Tuning a minibinder against a halobacterial zinc finger protein

The starting design is a helical minibinder of 71 residues that rests its third and fourth helices against the target, a small CPxCG-related zinc finger protein from Halobacteria. All structures and effects here come from computational assessment of a predicted interface, not from measurement.

Target: MSCPDCGGDLVSFPVPDDLQQLLPGNEPGAGVCRSCLALHPETEPPAAVPDLSDLDGAIPDADGAAVPLVLLVGLLDSLAMHREEITALLERVEREGVDPLLVLDRLDASYGEAAHVDLGRRRRQLEQLL

Starting design: NLPYSREELLRRSREAARNGTDEELYAYFQLLKEQFPDYPKKYKLGEEYYKTNKELFRDFVEQMVNKLEAQ

This is the structural model for those sequences.
């Protein structure tokens, strides 16, 4: 599967019911691009979440933190529009003991200009909205 | 009553978000509220951004245009 934005490989994963409500289309799954971290809807996701920490060492091993974090990063291309959804995802990540702003800083350092949005800029905007 | 078709309004709003002034963009934002009235919570959020953070306001309008075009 190829990312329509950059041509990289998509990693598909199921999205828990309570997080599906935070996605623009309420999709049962998503695909995150290994190369740019863009997020794409997936109507037929796999049954189990793959190891999302393989994307980058900053991403936690536990699915309870990894899934909402990856969704948050993906939705940053529409941060201004989806402020409430992104805030809910951020709170979910924090509940799992993970600092989402620190993770964004580390992802920005790792991905740089390859990322689907300027992660540094969006991290600053997110901090202002909190 | 409105000066533009829906499609033309979306095109002009996107152009203003990218290349126009904040005031020009705000004028188009008001027209979006009239022509696409089903999103009162989103428009309230856009009004807040215009008052507090013009960069986010510009991002918001472009993102709103993307949403409206997808329908």
């Amino acid at each position: 599967m190829s990312c329509p934005d950059c041509g990289g490989d998509l990693v598909s994963f199921p999205v828990p019911d309570d997080l599906q409500q935070l996605l623009p289309g309420n999709e049962p799954g998503a695909g995150v691009c290994r190369s740019c971290l863009a997020l794409h809807p997936e109507t037929e996701p796999p049954a189990a979440v793959p190891d999302l920490s393989d994307l980058d060492g900053a991403i936690p091993d536990a699915d309870g933190a990894a899934v909402p974090l990856v969704l948050l990063v993906g939705l940053l291309d529409s941060l201004a529009m989806h402020r409430e959804e992104i805030t809910a995802l951020l709170e979910r990540v924090e509940r799992e003991g993970v600092d989402p702003l620190l993770v964004l800083d580390r992802l920005d350092a790792s991905y740089g200009e390859a990322a689907h949005v300027d992660l540094g800029r969006r991290r600053r905007q997110l901090e202002q909205l909190l | 009553n409105l000066p533009y078709s829906r499609e033309e309004l979306l095109r002009r709003s996107r152009e203003a978000a990218r290349n126009g002034t904040d005031e020009e963009l705000y004028a188009y934002f008001q027209l979006l509220k009239e022509q696409f009235p089903d999103y009162p919570k989103k428009y309230k959020l856009g009004e807040e951004y215009y008052k507090t953070n013009k960069e986010l306001f510009r991002d918001f309008v472009e993102q709103m245009v993307n949403k409206l075009e997808a329908q």

Residues numbered 77 and above are the target's; all others named here are the binder's. Y49, F60, Q63, M64 and K67 gather around the target's A80 and M81, while K42 hydrogen-bonds to the M81 backbone and E48 pairs with R83. Along a separate target helix, E55 and D59 form salt bridges with R121 and hydrogen bonds with Q125, L56 lies against Q125 and L129, and N53 bonds to Q128.

1. What follows from L to V at position 45 and Y to R at position 49? In helix 3, L45 grazes A80, M81 and R83, while Y49 rests on A80 and bonds to its backbone. Prediction: Computed affinity is far lower, and the starting design remains the running best. No reliable pose emerges. Arginine may suit the nonpolar A80 poorly, but the substitutions cannot be judged separately.

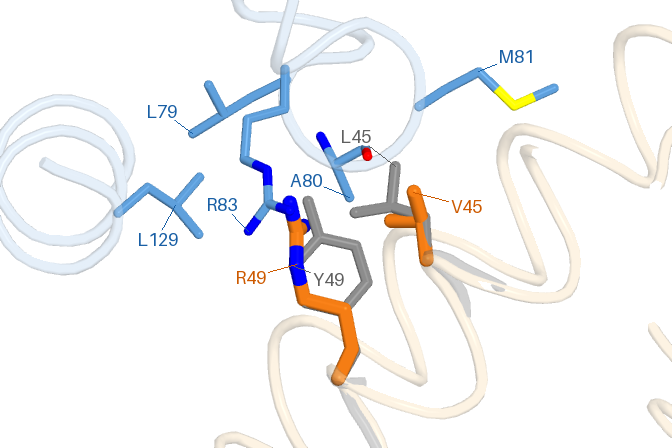
Positions 45 (L to V) and 49 (Y to R), overlaid on the earlier pose near A80, M81 and R83, with old side chains gray, new ones orange and target residues blue. Only one of the repeated predictions is pictured each time, with dashes for its possible hydrogen bonds; the text goes by what most predictions agree on, which may be fewer bonds.

2. What does Q to E at position 63 do? In helix 4, Q63 touches S78 and M81 and hydrogen-bonds to the backbone of D77, A80 and M81. Prediction: Binding is expected to strengthen, making this variant the running best. E63 bonds to the backbone of L79, A80 and M81, and D59 gains a salt bridge with R122, though K42 loses its backbone bond. L79 begins a helical turn, whose exposed NH groups probably favor a carboxylate.

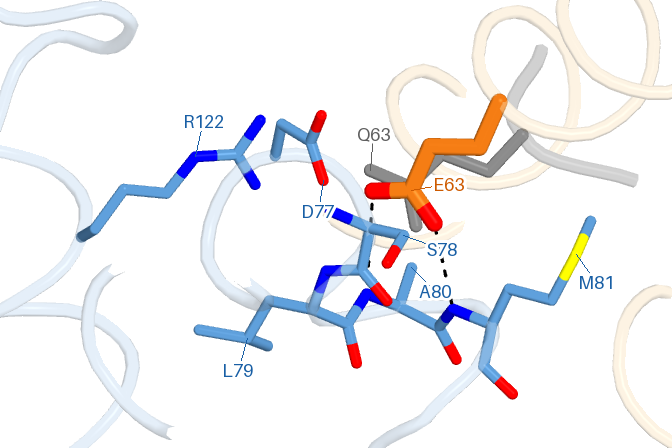
Q to E at position 63, beside target residues D77 to M81.

3. How does M to K at position 64 fare? M64, in helix 4, lies against M81. Prediction: The modelled complex is strongly destabilized, so the variant is dropped. K64 still touches M81, while K42 trades its packing there for a backbone bond. A charge may be costly in these surroundings, but the contacts do not explain so large a fall.

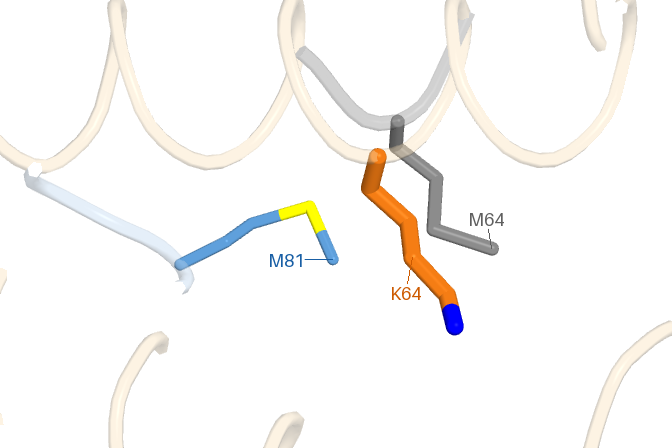
M to K at position 64, beside the target's M81.

4. What about K to A at position 44 with K to Y at position 67? K44, in helix 3, has no lasting target contact; K67, in helix 4, leans on M81. Prediction: Modelled affinity is higher, and both substitutions enter the running best. A44 stays off the target, Y67 meets M81, and E48 pairs with R83. An aromatic ring plausibly suits methionine better, although position 44 may contribute.

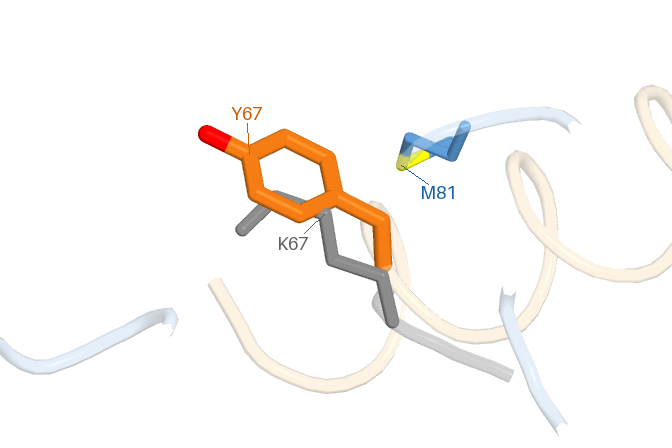
K to Y at position 67, beside the target's M81.

5. What comes of L to Q at position 45, G to A at position 46 and M to K at position 64? L45 skims A80 and M81, its helix neighbor G46 holds no target contact, and M64 touches M81. Prediction: Together they are expected to stabilize the complex, and all are carried forward. Q45 brushes R83 and K64 meets M81. K42 gains an M81 backbone bond and a salt bridge with E85, E55 bonds to Q125, and E48 loses R83. A46 makes no steady contact but may firm up helix 3. Since K64 was harmful alone in variant 3, its cost is apparently offset or depends on its neighbors.

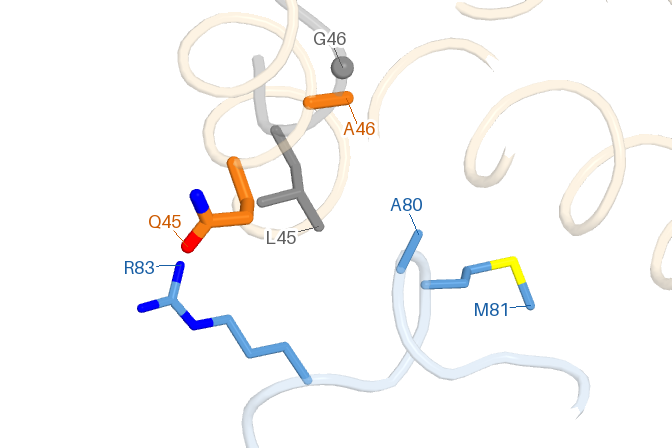
Positions 45 (L to Q) and 46 (G to A), near A80, M81 and R83.

6. What happens with E to D at position 55 and E to A at position 63? E55, in helix 4, pairs with R121 and R124 and bonds to Q125. E63 holds the backbone from L79 to M81 and by now also pairs with R122. Prediction: Computed affinity is lower, so neither is kept. D55 scarcely reaches R121, and A63 retains only packing against S78 and M81. The Y49 bond to A80 and the D59 bridge to R122 also go. Both new side chains seem too short for the old polar contacts.

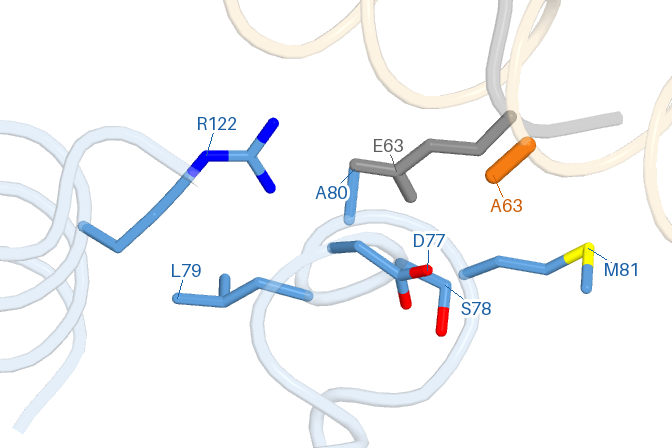
E to A at position 63, with target residues D77 to M81 and R122.

7. How do F to Y at position 60 and E to R at position 63 compare with the running best? F60, in helix 4, covers A80 and M81, whose backbone E63 holds. Prediction: Binding is expected to weaken greatly, and the binder cannot be placed with confidence. Arginine probably suits neither the backbone NH groups nor R122, and the tyrosine hydroxyl may be hard to bury.

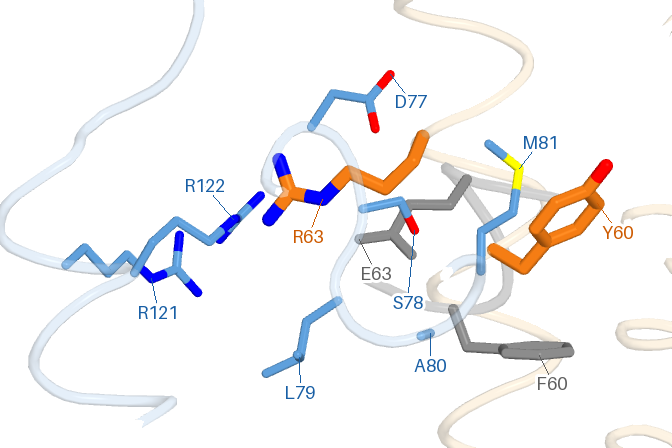
Positions 60 (F to Y) and 63 (E to R), near A80, M81 and R122.

8. What is the effect of D to A at position 59 and Y to A at position 67? D59, in helix 4, bridges to R121 and R122 and bonds to Q125; Y67 rests on M81. Prediction: The pair sharply destabilizes the modelled complex. A59 only grazes A80, as A67 does M81, and both E55 and L56 lose Q125. Trimming at both patches likely adds up, in unknown shares.

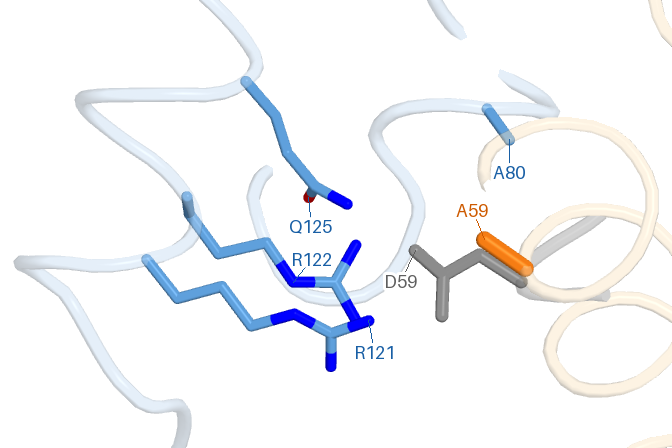
D to A at position 59, with the target's R121, R122 and Q125.

9. What about N to E at position 53, E to Q at position 55 and D to V at position 59? N53, in the loop before helix 4, now just brushes Q128, while E55 and D59 engage the target's arginines and Q125. Prediction: Expected affinity is much lower. E53 pairs with R83 and V59 meets A80, but Q55 has no steady partner and L56 leaves Q125. The new salt bridge apparently cannot replace those to R121, R122 and R124.

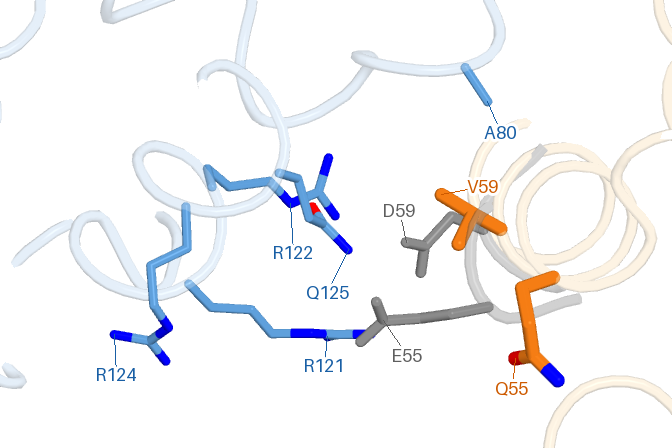
Positions 55 (E to Q) and 59 (D to V), near R121, R122, R124 and Q125.

10. What does K to Y at position 42 do? K42, in helix 3, bonds to H82 and the M81 backbone and pairs with E85. Prediction: This substitution alone is expected to weaken binding severely. No dependable pose is found. The likely reason is that a neutral ring cannot stand in for a flexible, positive side chain beside E85.

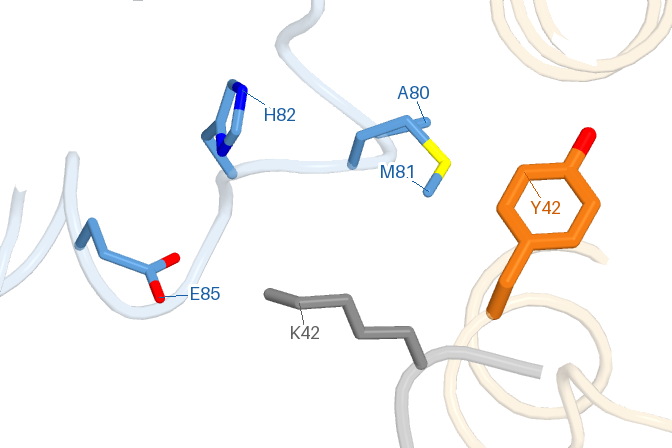
K to Y at position 42, with the target's M81, H82 and E85.

11. What results from K to M at position 42, E to L at position 55 and E to P at position 63? K42 pairs with E85, E55 with R121 and R124, and E63 with R122. Prediction: Modelled affinity is far lower, with the binder's placement uncertain. Each substitution removes a paired charge, and proline may also distort helix 4.

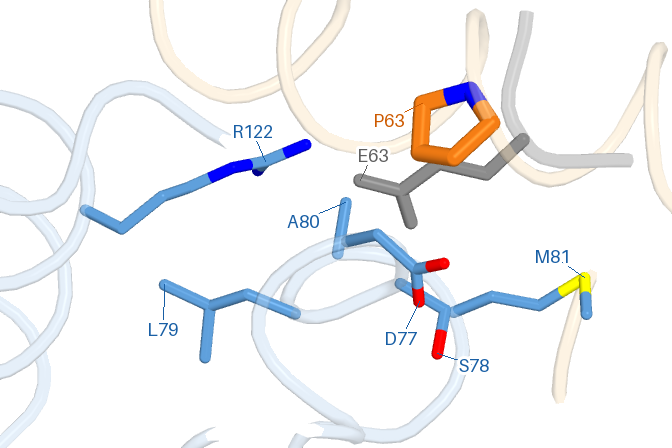
E to P at position 63, overlaid on the earlier pose beside D77 to M81 and R122.

12. How do E to Q at position 63 and K to E at position 64 fare? E63 holds the target backbone and R122, while K64 touches M81. Prediction: They are expected to destabilize the complex greatly. Q63 still bonds to the backbone, E64 still meets M81, and Q45 settles against R83, but neither Q63 nor D59 pairs with R122. This fits the preference for glutamate in variant 2, though the charge reversal at position 64 may matter too.

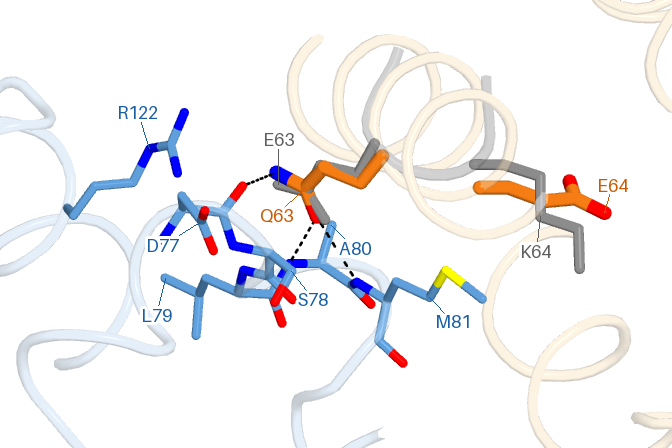
Positions 63 (E to Q) and 64 (K to E), near D77 to M81 and R122.

13. What follows from K to F at position 42, Q to W at position 45 and Y to V at position 67? K42 engages M81, H82 and E85, Q45 skims R83, and Y67 lies on M81. Prediction: Computed binding weakens steeply, leaving no trustworthy pose. Given variant 10, losing the lysine could be enough, so little is learned about the other positions.

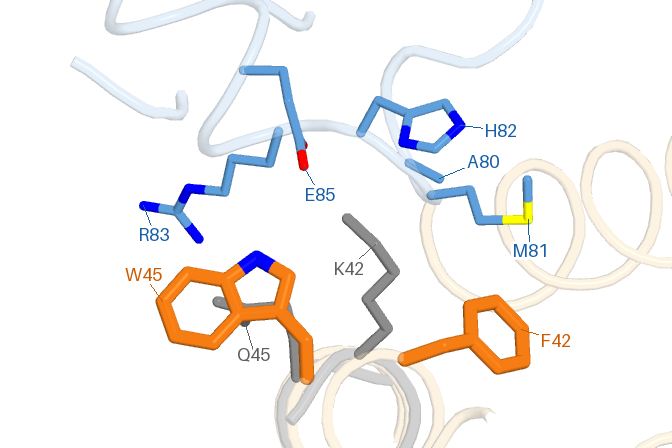
Positions 42 (K to F) and 45 (Q to W), overlaid on the earlier pose near H82, R83 and E85.

14. What happens with D to Q at position 59, F to L at position 60 and K to H at position 64? D59 pairs with R121 and R122, F60 covers A80 and M81, and K64 touches M81. Prediction: The complex is expected to be far less stable. Its geometry is too uncertain to read, but the missing acid and the smaller side chain at position 60 are plausible causes.

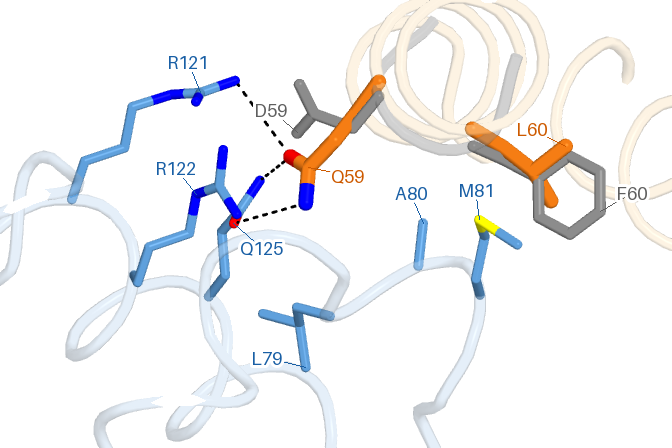
Positions 59 (D to Q) and 60 (F to L), near A80, M81, R121 and R122.

15. What about F to L at position 60 with E to Q at position 63? Both old residues contact A80 and M81, and E63 also reaches R122. Prediction: Expected affinity is much lower, and no convincing pose appears. The starting design had a defined pose with Q63, which suggests that losing the F60 ring contributes.

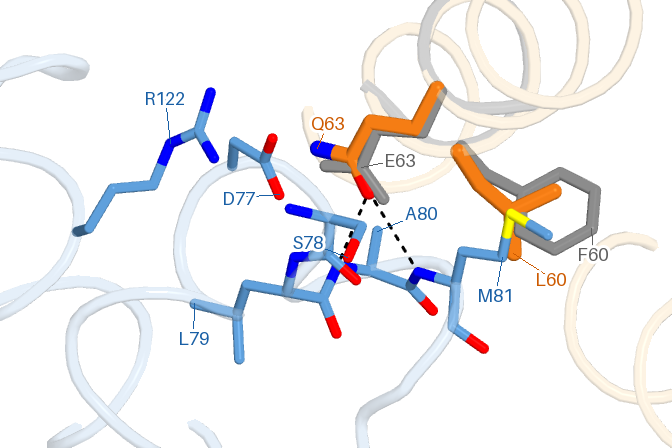
Positions 60 (F to L) and 63 (E to Q), near A80, M81 and R122.

16. What is the effect of E to L at position 63? E63 combines packing with backbone bonds from L79 to M81 and a bridge to R122. Prediction: Leucine greatly weakens modelled binding. L63 lies against S78 and M81 without the polar bonds. D59 loses Q125 and Y67 loses M81, although Q45 gains contact with E84. Packing alone seems insufficient here.

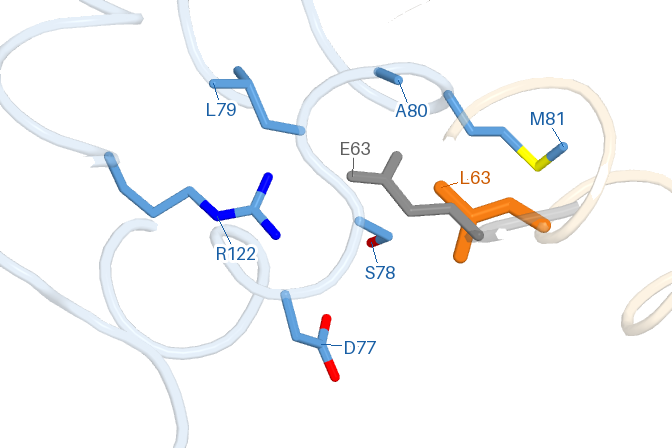
E to L at position 63, with target residues D77 to M81 and R122.

17. What comes of K to W at position 42, D to Q at position 59 and K to I at position 64? K42 pairs with E85, D59 pairs with R121 and R122, and K64 rests on M81. Prediction: Computed affinity is far lower, and no pose is reliable. Losing charge partners at both patches is the likely cause; the role of I64 is unresolved.

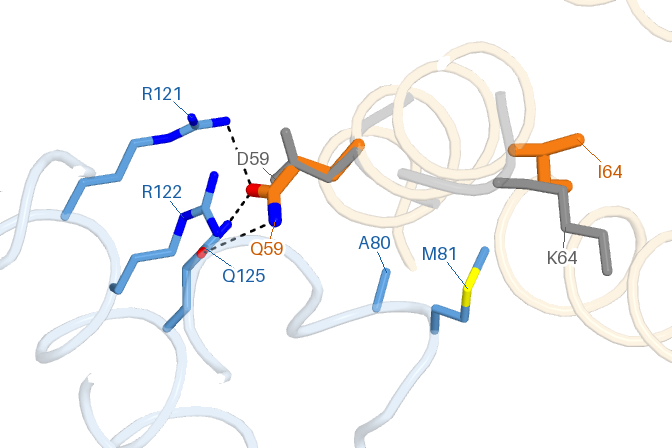
Positions 59 (D to Q) and 64 (K to I), near M81, R121 and R122.

The best design overall is variant 5, which differs from the start by A44, Q45, A46, E63, K64 and Y67. Its interface is confidently modelled, and its predicted affinity is far higher than the starting design's.

Final design: NLPYSREELLRRSREAARNGTDEELYAYFQLLKEQFPDYPKKYAQAEEYYKTNKELFRDFVEEKVNYLEAQ

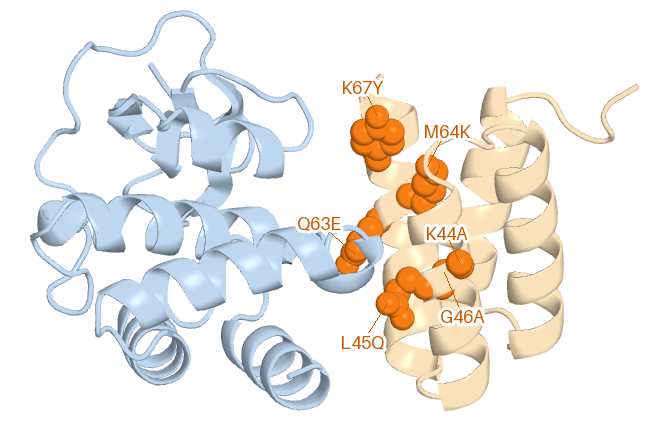
The whole final complex, with the target pale blue, the binder pale orange and side chains that differ from the start as orange spheres.

The predictions favor a binder that surrounds the target's A80 and M81 and matches the charges on either side. The clearest evidence, from single substitutions, is for glutamate at position 63, meeting the backbone from L79 to M81 and R122, and lysine at position 42, reaching M81, H82 and E85. Combined substitutions also support E55 and D59 facing R121, R122, R124 and Q125, and aromatic rings at positions 49, 60 and 67 around A80 and M81. L56 supplies nonpolar contact with Q125 and L129, though it is never varied.

The predictions disfavor neutral or positive residues at position 63, hydrophobic or aromatic replacements for K42, and variants that shorten or neutralize the acids of helix 4 or alter F60. Position 64 calls for caution: lysine there belongs to the best design, yet sharply lowers predicted affinity when introduced alone.